Changing a minibinder against CheW

The target is the Bacillus chemotaxis protein CheW, an adaptor that couples chemoreceptors to the kinase CheA. Its site consists mostly of beta strands, with hydrophobic side chains lying among charged ones.

Target sequence: MDKVVVFQTQNEEYGIPIQFVVSIEKLQPLTAVPNMPDYMNGVTTVRGEITPILDTNQILYDKKTEQTDQTRMIILHSADMTYGLIVDDAKEIINVPDSSIQQLNSIAALQNSFIMGVANLEGRLLTLIDPTKLINSLEGMTEVKLQLN

Starting minibinder, 75 residues: QRPDVSLVRMKYKGKEYIIFRQEYEDGSYEIYLYDENGNEIPPTELAKHFKSKEDIERAQQYEDYEDYLDYLENQ

The two are predicted to dock like this:
């Protein structure tokens, strides 16, 4: 894994491989969709595509994001789907050597299917997220995709 | 110093590029280019059109760099 976009949620650091990232943007007003899942804040248009915007705090910690001047949307494309994550802060791209990555044990991997591992960068811990596995793990997202078409 | 960041992915001549811009409080900025696999590449003529945060924000509406250039020409 070479370059990773670093974001924070609940004062913990996470990383997404840069090849999945379409943009990092300021949070914009979103359009609500009826019956959307709890982790979804609404939709916006990204390059002509209606794009669901999800609350990373809600996904990881069962808490809504408290918006600040540092709040960002990370727009991702993976598995022929474009979606956004609202995060508390996204300010960095770093190199993550494969040698720094510790894999989850088999039990933890089953319970956290979208976590690729944890990078230890001289004491800095970074939880690495697989955006394809993340979106595929979310209950209700298939129905959202059908509604947005 | 915590930079203000923006990022856009765009296609140019059949390849995808990632433009990452960091702006600091003193108005200075840095631009990094990455290929579709995340490998950093040297600045190219592509970077010329992303000097300001507004350049990135406008470009985020376009998937293809040539379409972005057409927009700029017609403004």
């Amino acid at each position: 894994m070479d370059k990773v976009v670093v974001f924070q949620t609940q004062n913990e650091e996470y990383g997404i491989p840069i090849q999945f990232v379409v943009s990092i943007e300021k949070l914009q007003p979103l359009t609500a969709v009826p019956n959307m899942p709890d982790y979804m804040n609404g939709v916006t248009t990204v390059r002509g595509e209606i794009t669901p915007i999800l609350d990373t705090n809600q996904i990881l910690y069962d808490k809504k994001t408290e918006q600040t001047d540092q709040t960002r949307m990370i727009i991702l494309h993976s598995a022929d789907m474009t979606y956004g994550l609202i995060v508390d802060d996204a300010k960095e791209i770093i190199n993550v050597p494969d040698s720094s990555i510790q894999q989850l044990n088999s039990i933890a991997a089953l319970q956290n299917s979208f976590i690729m591992g944890v990078a230890n960068l001289e004491g800095r811990l970074l939880t690495l997220i697989d955006p394809t596995k993340l979106i595929n793990s979310l209950e209700g997202m298939t129905e959202v995709k059908l509604q947005l078409n | 110093q915590r930079p203000d960041v923006s990022l856009v992915r765009m296609k140019y001549k059949g390849k995808e590029y990632i433009i990452f811009r960091q702006e600091y409080e003193d108005g200075s900025y840095e631009i990094y280019l990455y290929d579709e696999n995340g490998n950093e590449i040297p600045p190219t003529e592509l970077a010329k059109h992303f000097k300001s945060k507004e350049d990135i924000e406008r470009a985020q509406q376009y998937e293809d760099y040539e379409d972005y250039l057409d927009y700029l020409e017609n403004q």

All structures and outcomes here are predicted by computation, not measured in a laboratory.

The binder's first strand makes backbone hydrogen bonds with CheW Val22 and Ile24. Its second and third strands cover CheW Ile18 and Ile93, while its first helix and the following loop meet CheW Arg47. Each mutant is built from, and compared with, the incumbent, the best design so far. Residues belong to the binder unless marked as CheW's.

The first mutant combines Arg2Ala, Leu7Arg and Arg9Lys. Loop residue Arg2 forms a salt bridge with CheW Asp89. In the first strand, Leu7 rests against CheW Val21, Ser23 and Ile24, and Arg9 hydrogen-bonds to the backbone of CheW Ile18, Gln19 and Val21. The mutant ranks lower and has no reliable pose. Putting a charge on a largely hydrophobic patch may contribute.

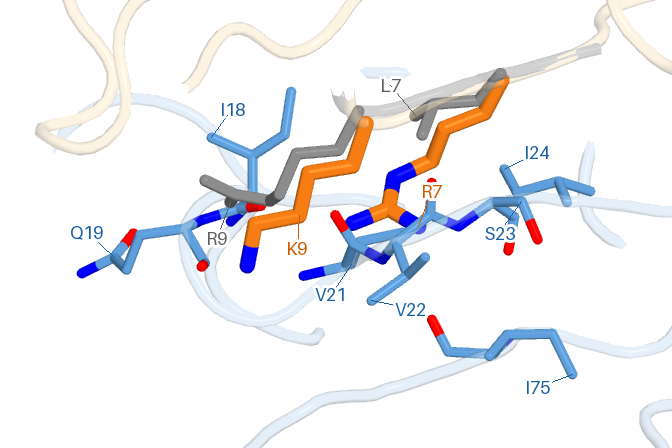
Leu7Arg and Arg9Lys laid onto the earlier pose near CheW Ile18, Val21 and Ile24, with old side chains gray, new ones orange and target residues blue. The close-ups each come from a single predicted structure, whose polar contacts are dashed; the text follows the consensus of the predictions, so the two can differ.

Val8Ile enlarges a first-strand residue that only grazes CheW Val22, Ser23 and Arg47. Predicted binding is essentially unchanged, and Val8 stays. Isoleucine is similarly peripheral, so its extra carbon seems to find little to do.

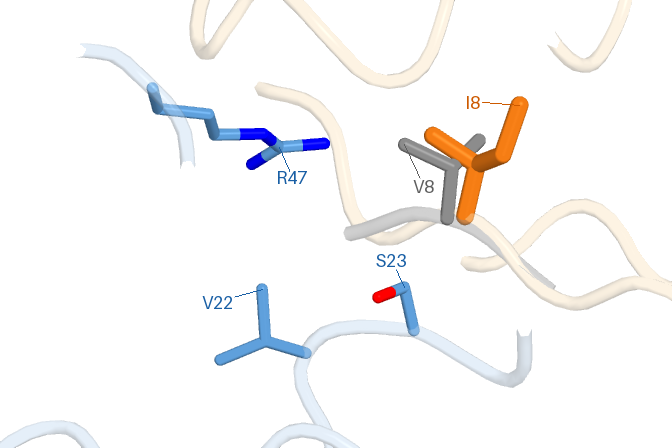
Val8Ile beside CheW Val22, Ser23 and Arg47.

Thr44Asp adds a negative charge at a loop position with no stable contact with CheW. Predicted affinity rises sharply, and this mutant becomes the incumbent. Aspartate makes no lasting contact either, and Val5 loses its packing against CheW Lys91, so the contacts do not explain the gain.

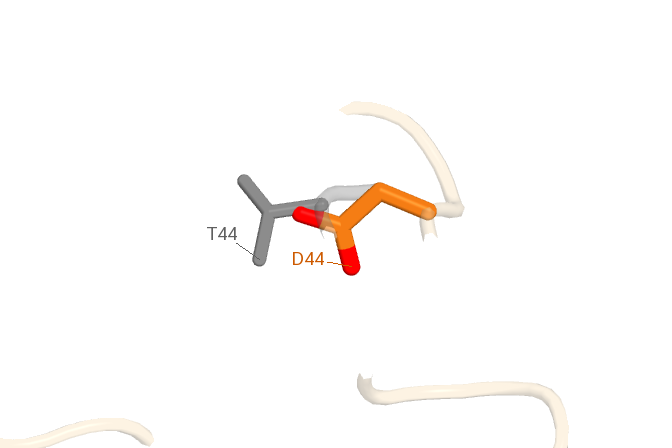
Thr44Asp, with no CheW residue near enough to draw.

Ser6Met, Arg9Val and Glu57Arg come together. Ser6 brushes CheW Ile24, Arg9 bonds to the target backbone, and Glu57, in the first helix, pairs with CheW Lys26. The modelled interaction gets much weaker, with no dependable pose. Valine cannot make arginine's side-chain hydrogen bonds, and Arg57 reverses a complementary charge; either could hurt.

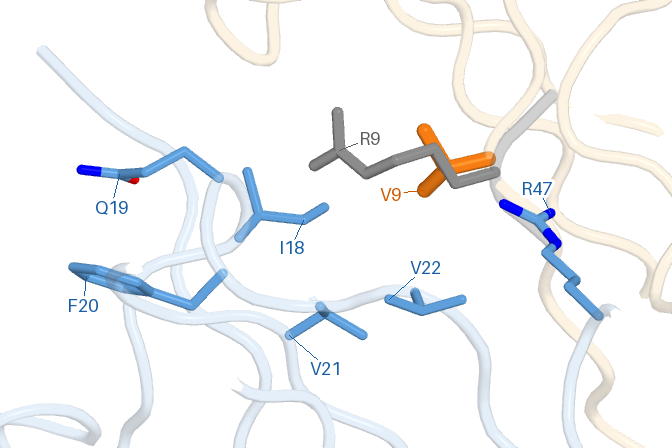
Arg9Val near CheW Ile18 through Val22 and Arg47.

Phe20Ile, Gln22Met and Tyr34Phe alter the second and third strands. Phe20 lies against CheW Glu92 and Ile93, Gln22 skims CheW Lys91 and Glu92, and Tyr34 covers CheW Lys3, Ile18 and Ile93. This mutant ranks far lower and cannot be placed with confidence. Losing the Phe20 ring or the Tyr34 hydroxyl might spoil the sheet's fit.

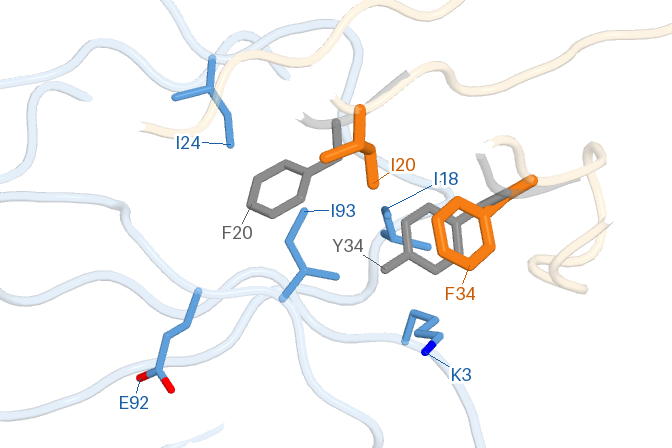
Phe20Ile and Tyr34Phe near CheW Lys3, Ile18, Glu92 and Ile93.

Gln60Asn shortens a first-helix side chain that touches CheW Ser23 and Glu25 and bonds to the backbone of CheW Ile24. Predicted binding is reduced. Asparagine bonds to CheW Glu25 and Arg47 instead, suggesting that the shorter amide settles on less useful partners.

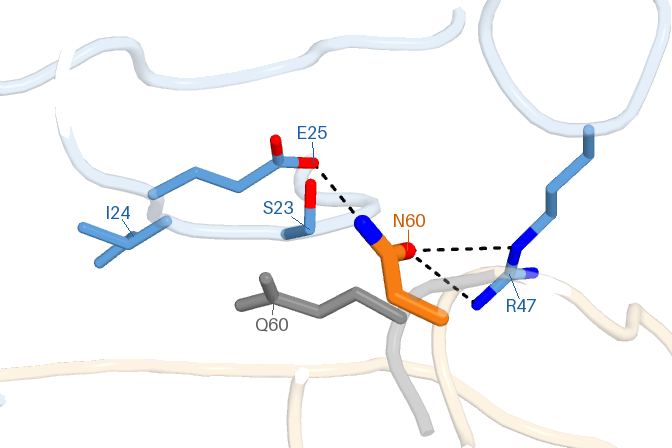
Gln60Asn among CheW Ser23, Ile24, Glu25 and Arg47.

Gln22Asn makes the same shortening in the second strand, where glutamine lightly touches CheW Lys91 and Glu92. Predicted affinity falls. Asparagine keeps no steady contact, so even a glancing touch may help, though the contacts offer little explanation.

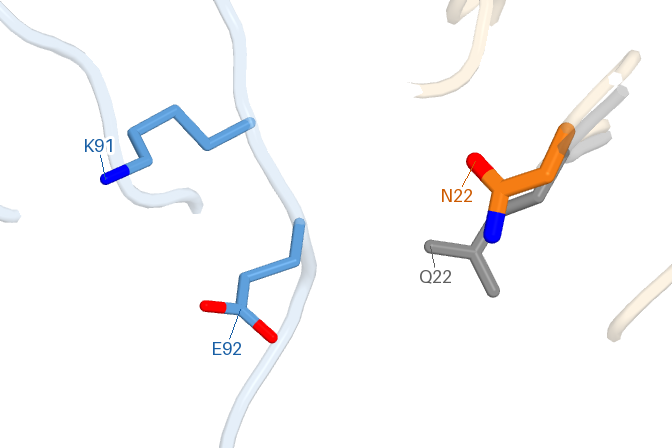
Gln22Asn beside CheW Lys91 and Glu92.

The next mutant carries Arg2Gly, Arg9Met and Ala59Leu. Arg2 engages CheW Gln70 and Asp89, Arg9 holds the target backbone, and Ala59 in the first helix just reaches CheW Arg47. Predicted binding is greatly reduced, and no convincing pose emerges. Methionine is long but lacks arginine's hydrogen-bond donors, a plausible cause that cannot be separated from the other changes.

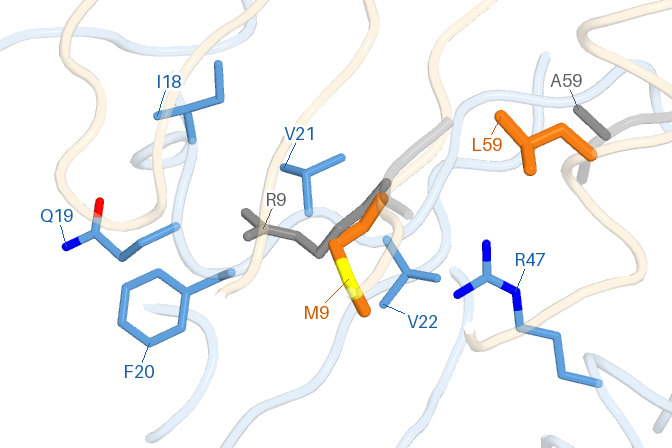
Arg9Met and Ala59Leu near CheW Ile18 through Val22 and Arg47.

Asp4Glu, Glu25Asp and Gln60Ala follow. First-strand Asp4 forms a salt bridge with CheW Arg72, the binder's Glu25 sits in a loop without stable target contact, and Gln60 meets CheW Ser23 through Glu25. The mutant ranks lower. Glu4 pairs with CheW Lys26 instead, Ala60 disengages, and Arg9 loses its backbone hydrogen bonds to CheW Val22 and Arg47, suggesting that the strand pairing shifts.

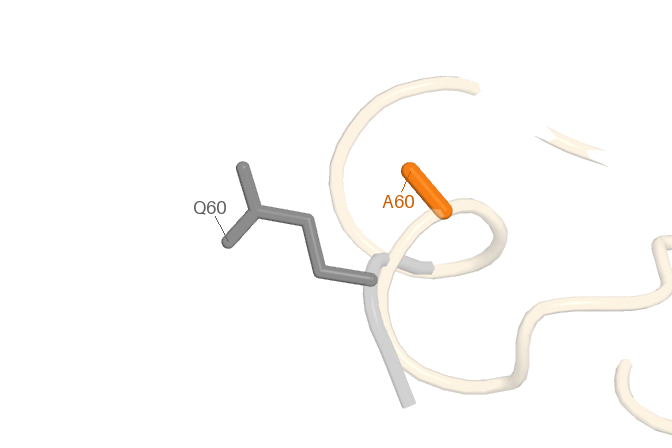
Gln60Ala, with the old binder laid onto the new pose and no CheW residue near enough to draw.

Arg2Ser, Asp4Tyr and Val5Ala replace residues that contact CheW Asp89, Arg72 and Ala90, respectively. Predicted affinity falls steeply, leaving the pose uncertain. Removing complementary charges while trimming a hydrophobic contact probably loosens this end of the first strand.

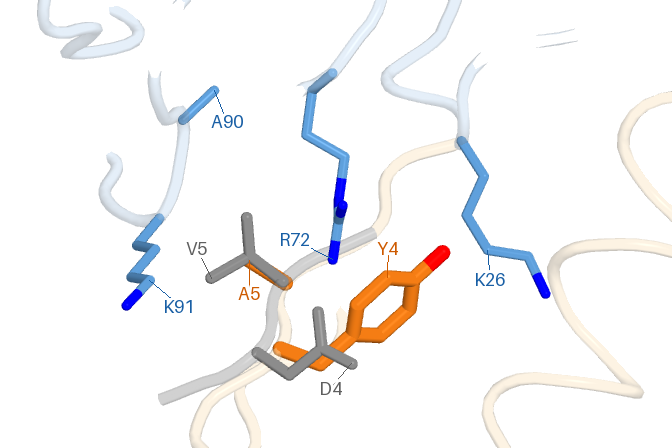
Asp4Tyr and Val5Ala near CheW Lys26, Arg72, Ala90 and Lys91.

Another mutant joins Asp4Glu with Lys53Ser and Tyr62Phe. Asp4 pairs with CheW Arg72, Lys53 in the first helix has no persistent contact, and loop residue Tyr62 bonds through its backbone to CheW Arg47. The modelled interaction gets stronger, making this the incumbent. Glu4 keeps the salt bridge and Phe62 the backbone bond. Ser53 makes no contact, but removes a positive charge that lies near CheW Lys26 in the starting design. That may help, although no change is tested alone.

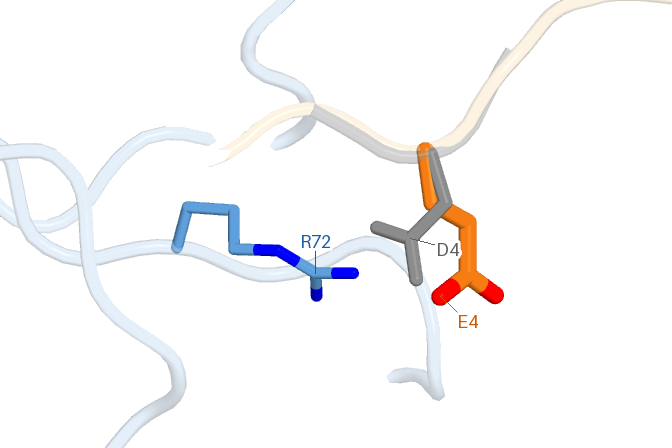
Asp4Glu beside CheW Arg72.

Phe20Ile, Gly38Glu and Gln61Asp are tried together. Phe20 covers CheW Glu92 and Ile93, loop residue Gly38 grazes CheW Lys3 and Ile18, and Gln61 in the first helix brushes CheW Arg47. The mutant ranks far lower. Ile20 retains only CheW Ile93, while Glu38 touches CheW Lys3 and Ile18 but approaches CheW Asp2. Charge repulsion, added bulk in the loop and lost aromatic packing could each contribute.

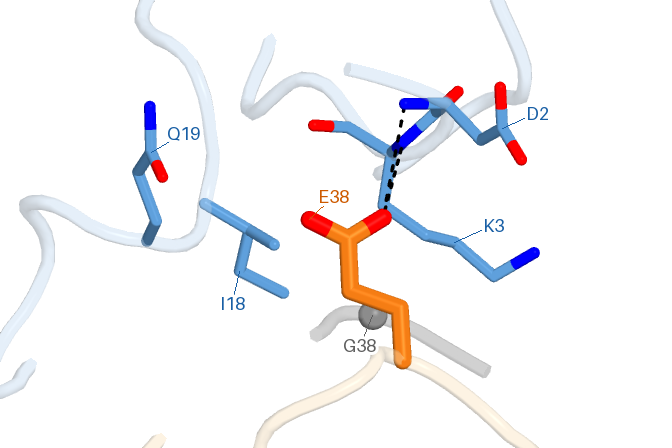
Gly38Glu near CheW Asp2, Lys3, Ile18 and Gln19.

Arg21Met and Ile31Leu, at strand positions without steady target contacts, accompany Gln60Gly, which removes the side chain lying along CheW Ser23 through Glu25. Predicted binding is improved, and all three changes enter the incumbent. Gly60 keeps the backbone bond to CheW Arg47, and Glu57 now packs against CheW Lys26 and bonds to its backbone. Glycine may let the helix settle differently, or Met21 and Leu31, still out of contact, may act through the fold.

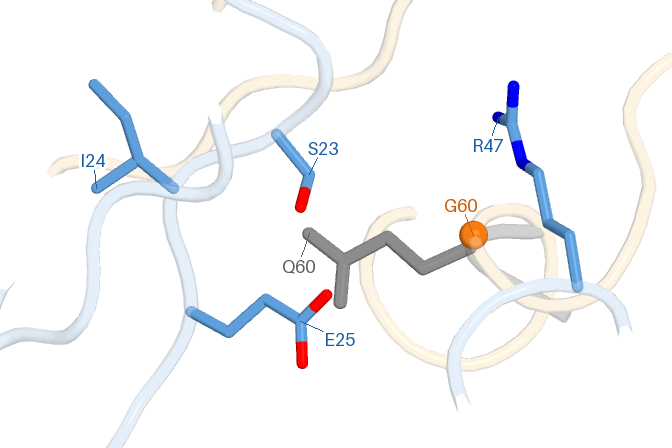
Gln60Gly beside CheW Ser23, Ile24, Glu25 and Arg47.

Gln22Glu puts an acid where glutamine skims CheW Lys91. Predicted binding is about the same, so Gln22 remains. Glutamate finds no stable partner, and Glu4 loses a salt bridge it has acquired with CheW Lys26. A nearby opposite charge evidently does not guarantee pairing.

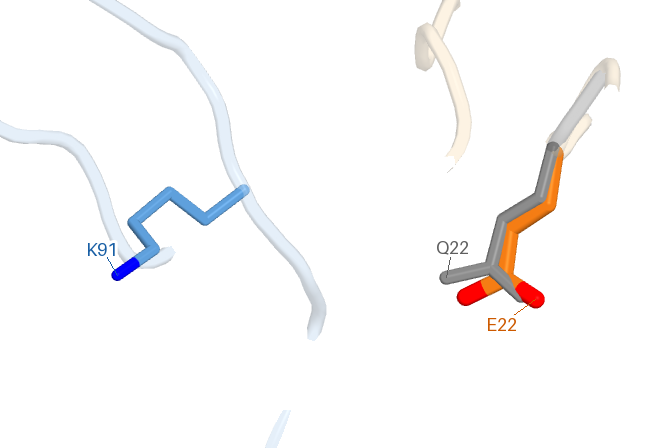
Gln22Glu beside CheW Lys91.

Arg9Gln, Gly60Lys and Asp70Glu come next. Arg9 bonds to the backbone of CheW Ile18 and Val21, Gly60 bonds to CheW Arg47, and Asp70 in the second helix has no lasting contact. The modelled interaction gets weaker. Gln9 preserves strand pairing and bonds to CheW Arg47, but loses the bonds to CheW Ile18 and Val21. Lys60 restores the former glutamine's contacts, while Glu57 loses its packing and backbone bond with CheW Lys26. Either loss could account for the result.

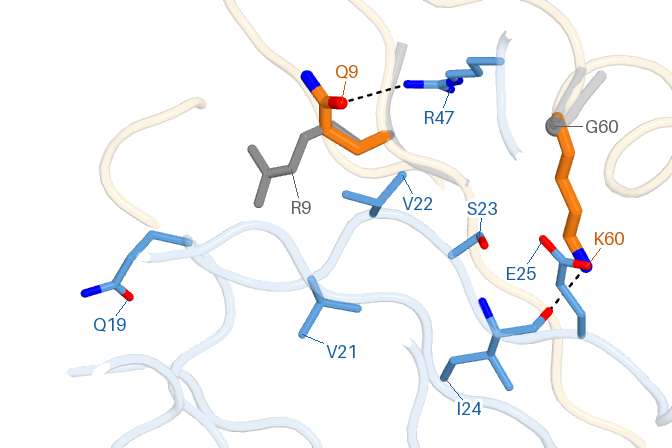
Arg9Gln and Gly60Lys near CheW Gln19, Val21 through Glu25 and Arg47.

Gly38Arg adds a long, positive side chain where glycine makes a backbone hydrogen bond to CheW Lys3. Predicted affinity falls sharply. Arginine lies against CheW Ile18 and Gln19, and the hydrogen bond disappears. Since mutants with either charge here fare badly, the loop probably needs glycine's small size or flexibility.

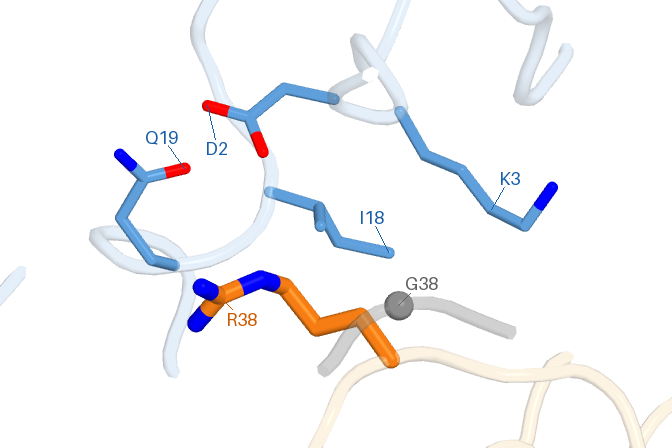
Gly38Arg near CheW Asp2, Lys3, Ile18 and Gln19.

The best design carries Asp4Glu, Arg21Met, Ile31Leu, Thr44Asp, Lys53Ser, Gln60Gly and Tyr62Phe. It ranks far higher than the start, and its interface is predicted with confidence.

Final sequence: QRPEVSLVRMKYKGKEYIIFMQEYEDGSYELYLYDENGNEIPPDELAKHFKSSEDIERAGQFEDYEDYLDYLENQ

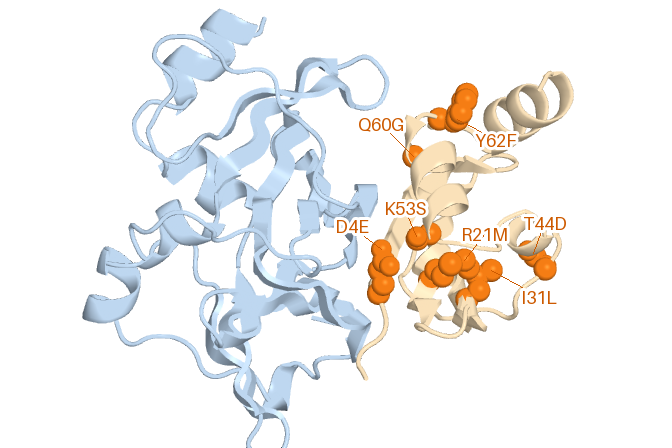
The final complex, with CheW pale blue, the binder pale orange and side chains that differ from the start as orange spheres.

The predictions favor a binder strand paired with CheW Val22 and Ile24, carrying hydrophobic Leu7 and an Arg9 that donates hydrogen bonds to the target backbone. Aromatic Phe20 and Tyr34 cover CheW Ile93. Around them, Arg2 complements CheW Asp89, an acid at position 4 meets CheW Arg72, and Glu57 meets CheW Lys26, while the binder's backbone engages CheW Arg47. These preferences rest on modelled contacts and combined changes, so their individual weights are uncertain.

Single changes support aspartate at binder position 44, for reasons the contacts leave open, and glycine at 38. Glycine also suits position 60, at least alongside Met21 and Leu31. The predictions discourage asparagine at 22 or 60, bulk at 38, and combinations that replace Arg9 or Phe20 or strip the charges from positions 2 and 4.